Shaping a nanobody interface against an Hpt domain

The nanobody covered a largely helical surface of an Hpt domain-containing protein from Rhodocyclales, where aliphatic and aromatic side chains lay among polar and charged ones. All structures and effects described here were computed, with each predicted complex judged at its interface, and none was measured.

Target sequence: MPREPAPAPIESAVHFDPAALRHDLFDSTTALFNVLHTVHPWLADIRGQLRGAVDAGDTASIATICHKLRGGLAQLRASAAVDLVRQLEAACKADLNATLASDNSELLELEAELEALSAELAQFLALR

Starting nanobody sequence: EVQLVESGGGLVQAGGSLRLSCVASGINISDNILAWYRQPPGNERDWVATIYGTNIYYADSVKGRFTVSRDNAKNTLYLQMNSLEPEDTATYYCWDLFDGIWGQGTLVTVSS

Backbone model:
């Protein structure tokens, strides 16, 4: 009787580090995909929260959302997104009463990176 | 320091029910992604359920039998397990995505 085939190896990703994350999960590919299944809907939700806080002009909420994003992105080893969110968080904390423009270039760059990360997560989840 | 402590495991007959608790410290569970995983003897850890905000997701194998809930005042996550089967025998773990922290686990044994 043939054994169940091993999950496809994680080759590479551009927006996060699945090999490093798999290592943190005791080298389990199954656990890796379960984490990614968890993260994908979280990322969609927090991206919406970020855009909502920007549209409301609520800079303190933006800073709080960025702090939460930084934690989750660091665990994924999503270093480009971490760098962008760290920059935006610092800008917001420098003046919590200032309104961040909805077309701020750092914000738009972060949102584009998060969108690309979300799309890449969906690609990985489709492999299983 | 972030800590997760599971409890409520034990021996239960097939068809029975059990409620697991995961008490968190050092984080606010309403602000985090928390999950239940289980590790059957000799096998990998399997995903059971995830909660973030008001969103709750279940693995197909437990859907309809297991329910996640939380008590924010006690900073505690629950897993209510009904209609237990011998295949549910495992060590159950609570997991925190943001900190990459696992609890120590609580053993559930379902006898036929």

Residues are numbered sequentially along each chain, not by an antibody scheme. Each candidate was made from the best design so far, called the parent, and compared with it.

The first candidate carried Y52I in CDR2, where the tyrosine lay against the target's Trp42 and Asp45. It scored below the parent. No reliable binding mode emerged, which suggested that a shorter, branched side chain could not replace the ring.

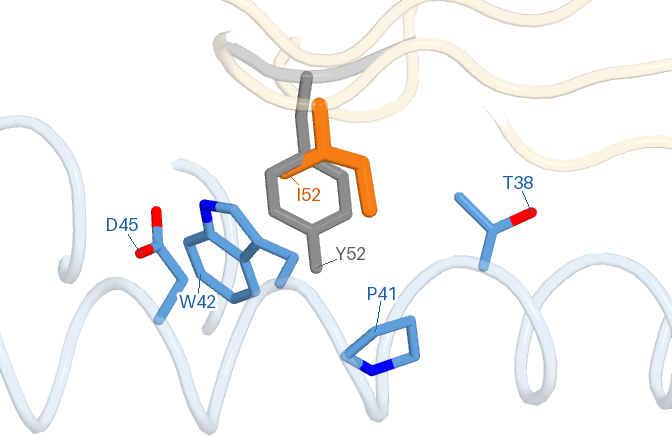
Y52I laid onto the parent's pose near target Thr38, Pro41, Trp42 and Asp45, with the old side chain gray, the new one orange and target residues blue. Throughout, dashed lines are the polar contacts of just the one model drawn; the text goes by what most predictions agree on, which may be fewer bonds.

L97H and G100H were introduced together in CDR3, where Leu97 contacted target Val39 and Gly100 grazed target Gln75. The pair was computed to be unfavorable. The complex could not be modelled with confidence, and neither histidine could be blamed individually.

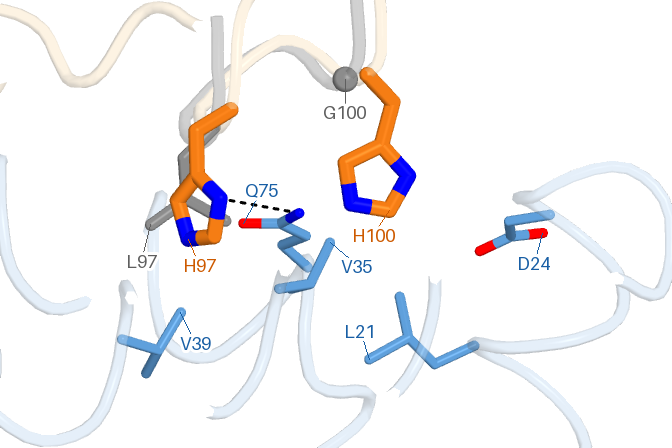
L97H and G100H near target Leu21, Asp24, Val35, Val39 and Gln75.

In CDR1, I33M replaced an isoleucine resting on target Trp42. The calculation was indifferent to it. Methionine kept that contact and reached target Thr38, so either hydrophobic side chain seemed adequate.

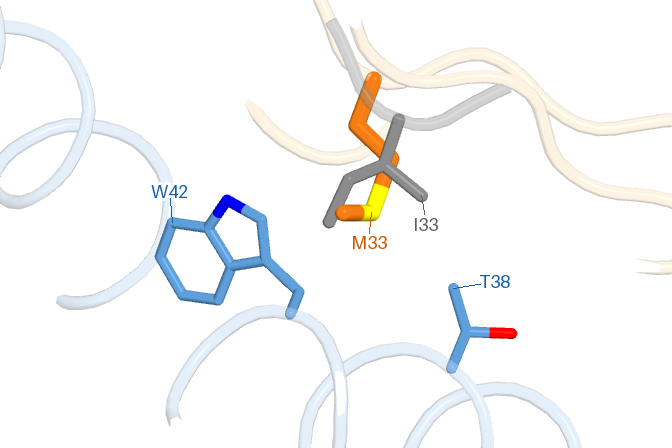
I33M beside target Thr38 and Trp42.

T50L removed a CDR2 threonine that touched and hydrogen-bonded to target Thr38. This candidate scored about level with the parent. Leucine met target Val35 instead, perhaps trading a polar interaction for a nonpolar one of similar worth.

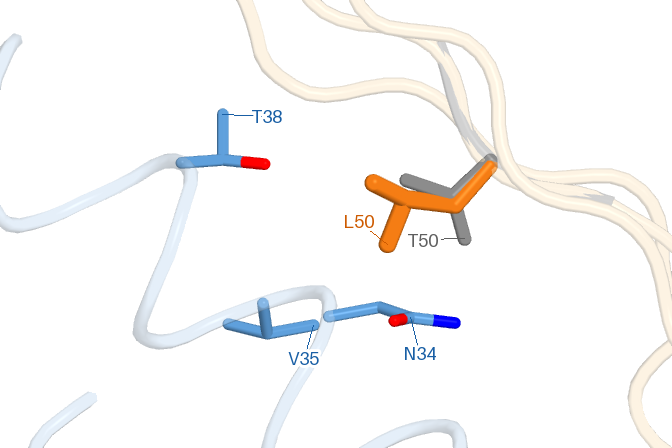
T50L near target Asn34, Val35 and Thr38, with the old binder laid onto the new pose.

The next candidate combined N32Y in CDR1 with G100N in CDR3. Asn32 had no consistent target contact, and Gly100 only brushed target Gln75. Together the mutations were expected to enhance affinity greatly, and the candidate became the parent. Tyr32 lightly touched target Lys68, while Asn100 settled against target Gln75. Elsewhere, the binder's Ile33, Tyr37 and Thr50 gained contacts with target Val39, Phe26 and Val35, respectively, although binder Trp95 left Val35. The interface appeared to have reseated, but the credit could not be divided between the mutations.

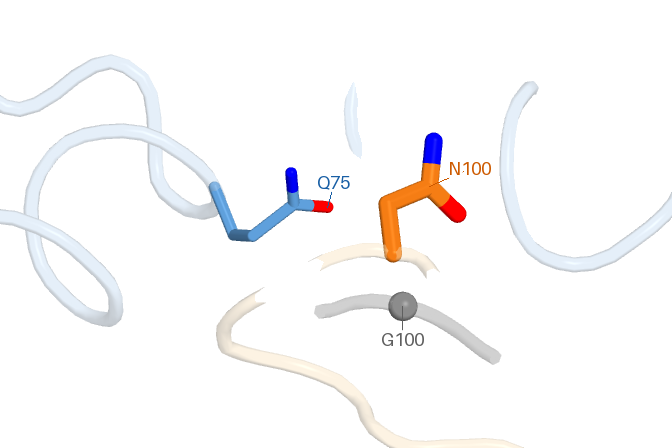
G100N beside target Gln75.

N55D placed a charge in CDR2, where the asparagine contacted target Pro41. The calculation disfavored it. Aspartate made no lasting contact, possibly because a carboxylate is costly to remove from water beside a nonpolar proline ring.

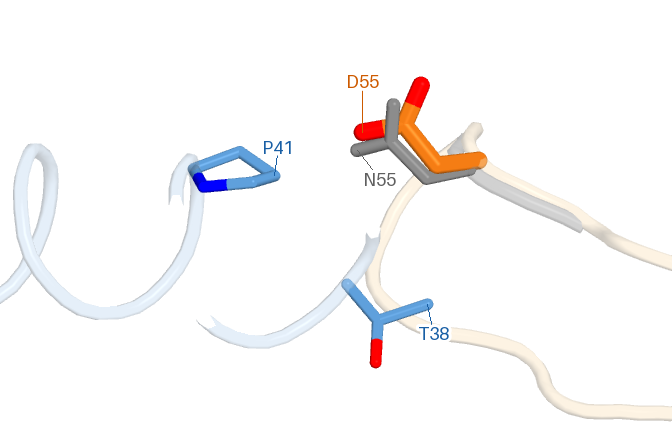
N55D near target Thr38 and Pro41.

L97D changed the CDR3 leucine, which in this parent lay against target Gln75. It was expected to reduce affinity sharply. The binder's placement became uncertain, plausibly because a negative charge was ill suited to the nearby target valines.

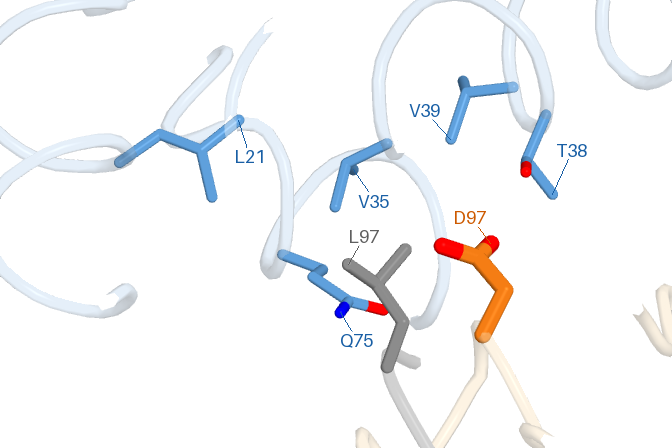
L97D near target Leu21, Val35, Thr38, Val39 and Gln75.

T50L was then tried in this parent, where Thr50 contacted target Val35 and Thr38. The candidate scored far below the parent. Leucine touched target Asn34 and Val35, but binder Trp47 lost target Ala31, and binder Tyr52 and Asn55 both lost target Pro41. The reseated interface apparently had less room for the larger side chain, so a mutation tolerated in one background was costly in another.

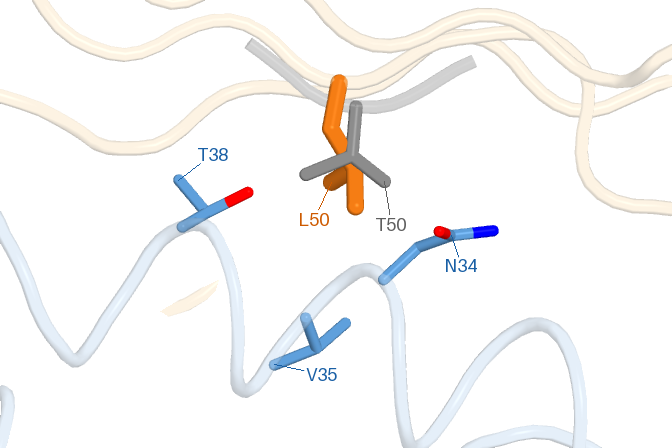
T50L near target Asn34, Val35 and Thr38.

Y52S shortened a tyrosine that now spanned target Thr38, Pro41, Trp42 and Asp45 and hydrogen-bonded to Asp45. The change was computed to be strongly unfavorable. Serine only skimmed Thr38 and Trp42. Binder Trp95 regained target Val35, but binder Tyr37, Trp47 and Thr50 each lost a contact. A hydroxyl alone seemed insufficient without a ring to cover the helix and carry it to Asp45.

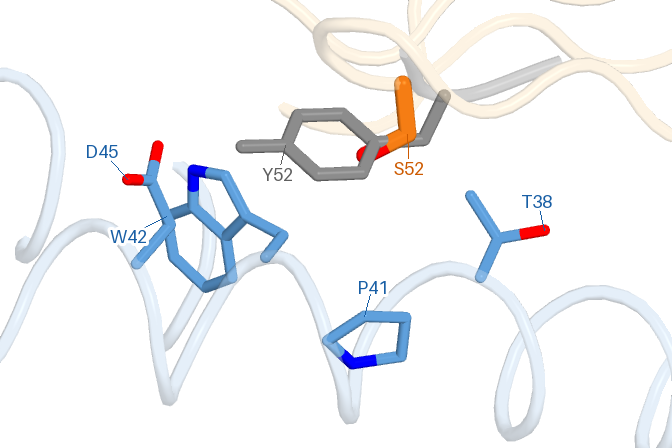
Y52S near target Thr38, Pro41, Trp42 and Asp45.

L97F put an aromatic ring in place of the leucine beside target Gln75. It was favored by the calculation and carried forward. Phenylalanine reached target Leu21, Val35, Val39, Gln75 and Leu76, and its backbone hydrogen-bonded to Gln75. Binder Asp31 also gained a backbone hydrogen bond to target Lys68, while binder Asn55 slipped from target Pro41. The ring probably filled a hydrophobic pocket that leucine had only partly occupied.

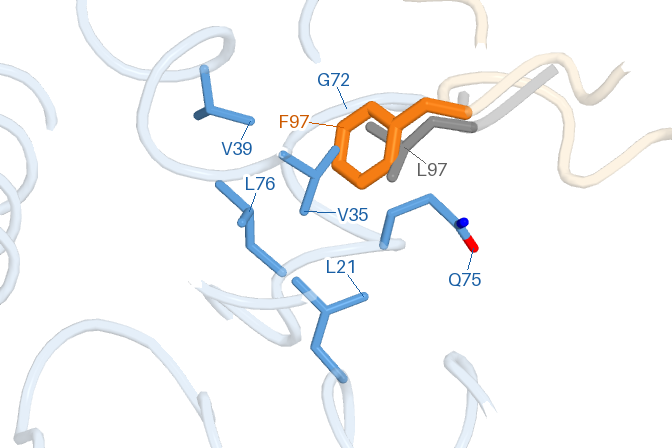
L97F among target Leu21, Val35, Val39, Gly72, Gln75 and Leu76.

In CDR1, D31T altered the aspartate making that backbone bond to target Lys68. Predicted affinity was essentially unchanged. Threonine also hydrogen-bonded to Lys68, so a charge did not appear essential here. Binder Phe98 gained contact with the lysine, and binder Phe97 lost target Leu21.

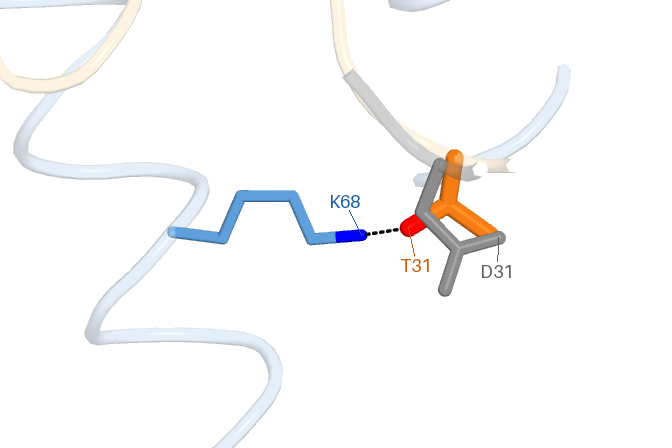
D31T beside target Lys68.

F97Q exchanged the ring lying among target Leu21, Val35, Val39, Gln75 and Leu76 for an amide. The calculation strongly disfavored it. No dependable complex was obtained, suggesting that the pocket rejected a polar side chain even without a charge.

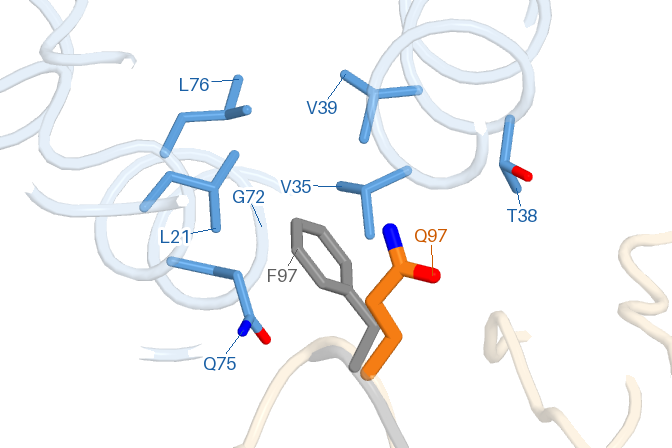
F97Q near target Leu21, Val35, Thr38, Val39, Gly72, Gln75 and Leu76.

N55G removed a CDR2 side chain that by now only grazed target Thr38 and Pro41. The effect was computed to be neutral. Glycine had no stable contact, although binder Phe98 picked up target Lys68. Asn55 evidently contributed little in this parent.

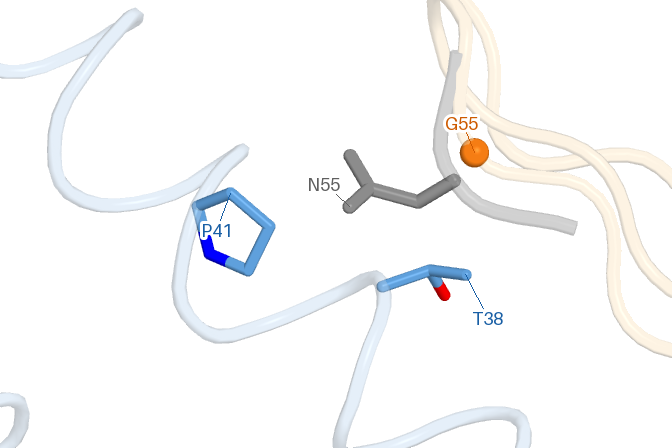
N55G near target Thr38 and Pro41.

In CDR3, F98I replaced a phenylalanine lying against target Trp42 and Gly72. This candidate scored above the parent and succeeded it. Isoleucine kept both contacts and added target Lys68 and Gly71, though binder Asp31 lost its backbone bond to Lys68 and binder Phe97 lost target Leu76. Glycines leave a helix backbone exposed, and the compact side chain may have fitted that shallow surface better than the ring.

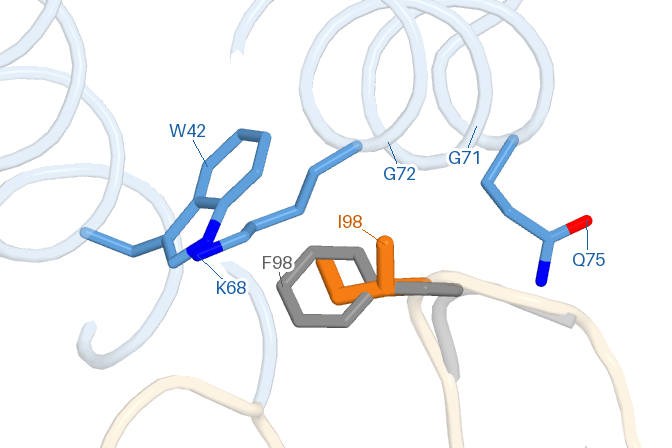
F98I among target Trp42, Lys68, Gly71, Gly72 and Gln75.

Y52I was tested in the new parent, whose tyrosine still covered target Thr38, Pro41, Trp42 and Asp45 and hydrogen-bonded to Asp45. A large reduction in affinity was expected. Isoleucine retained only Thr38 and Trp42, and binder Ile33, Trp47 and Thr50 lost target Val39, Thr30 and Val35, respectively. As with serine, the damage spread, implying that tyrosine helped to position the whole binder.

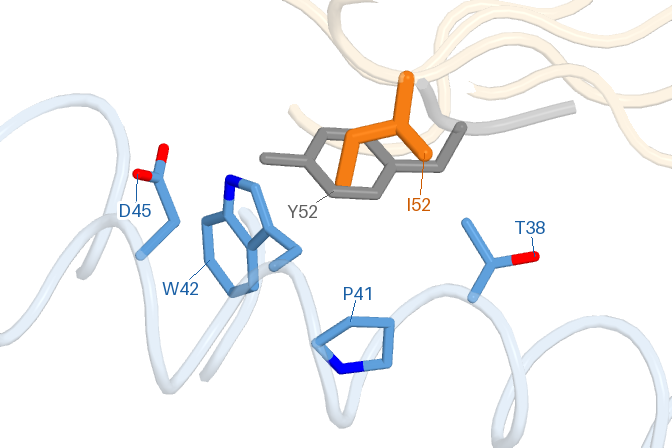
Y52I near target Thr38, Pro41, Trp42 and Asp45.

N55I made a hydrophobic residue of the asparagine that brushed target Thr38 and Pro41. It was neither favored nor disfavored by the calculation. Isoleucine rested on Pro41 to no apparent benefit, consistent with a peripheral site that accepted varied uncharged residues.

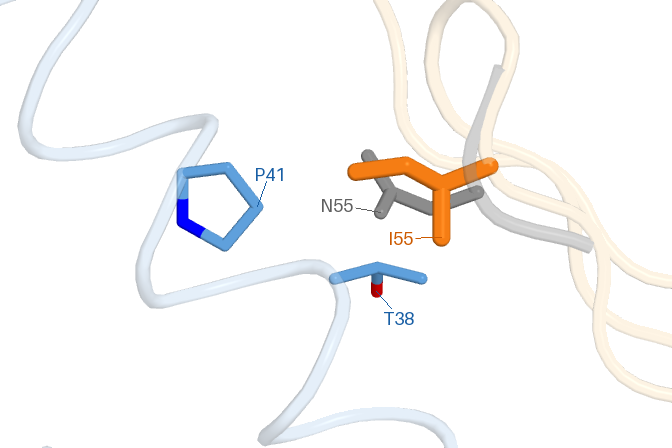
N55I near target Thr38 and Pro41.

F97R introduced a positive charge where phenylalanine contacted target Leu21, Val35, Val39 and Gln75 and made a backbone hydrogen bond to Gln75. The candidate fell far below the parent in the calculation. Arginine kept only Val35. Binder Asp31 lost the salt bridge it made to target Lys68 in this parent, and binder Trp47 and Thr50 also lost contacts. The nonpolar pocket seemed no more suited to a positive charge than to a negative one.

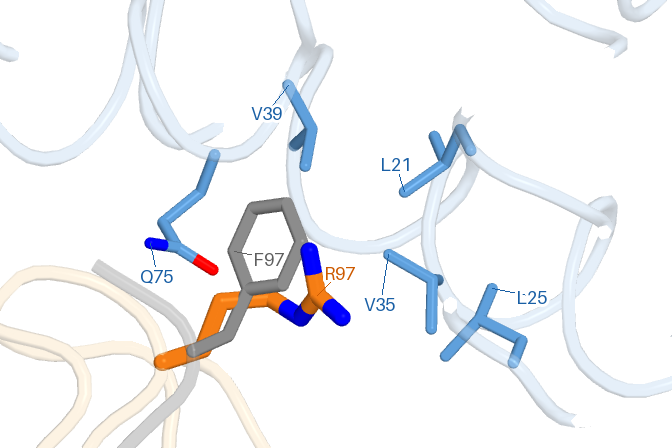
F97R near target Leu21, Leu25, Val35, Val39 and Gln75.

The best design overall therefore carried N32Y, L97F, F98I and G100N. It scored far above the starting nanobody, and its interface was predicted with confidence.

Final sequence: EVQLVESGGGLVQAGGSLRLSCVASGINISDYILAWYRQPPGNERDWVATIYGTNIYYADSVKGRFTVSRDNAKNTLYLQMNSLEPEDTATYYCWDFIDNIWGQGTLVTVSS

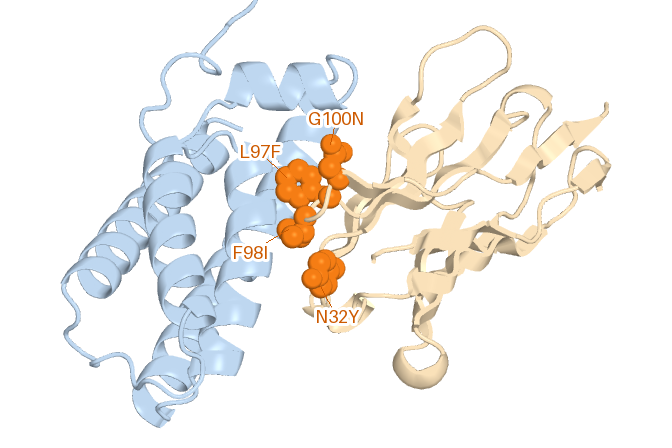
The final complex, with the target pale blue, the binder pale orange and side chains that differ from the start as orange spheres.

For this target, the predictions favored an interface built on two aromatic binder residues. Phe97 filled the pocket around target Leu21, Val35 and Val39, while Tyr52 covered target Thr38, Pro41 and Trp42 and hydrogen-bonded to Asp45. Position 98 preferred compact isoleucine to phenylalanine over target Gly71 and Gly72. Tyr32 and Asn100, against target Lys68 and Gln75, were supported only as a pair. Binder position 33 accepted isoleucine or methionine, and position 31 aspartate or threonine. The binder's Tyr37, Arg45 and Trp102 around target Phe26, together with Trp47, Tyr57 and Trp95, completed the modelled interface but were never varied. The calculations argued against polar or charged side chains at binder position 97, smaller nonaromatic ones at 52, aspartate at the otherwise tolerant position 55, and leucine in place of Thr50 once the interface had reseated.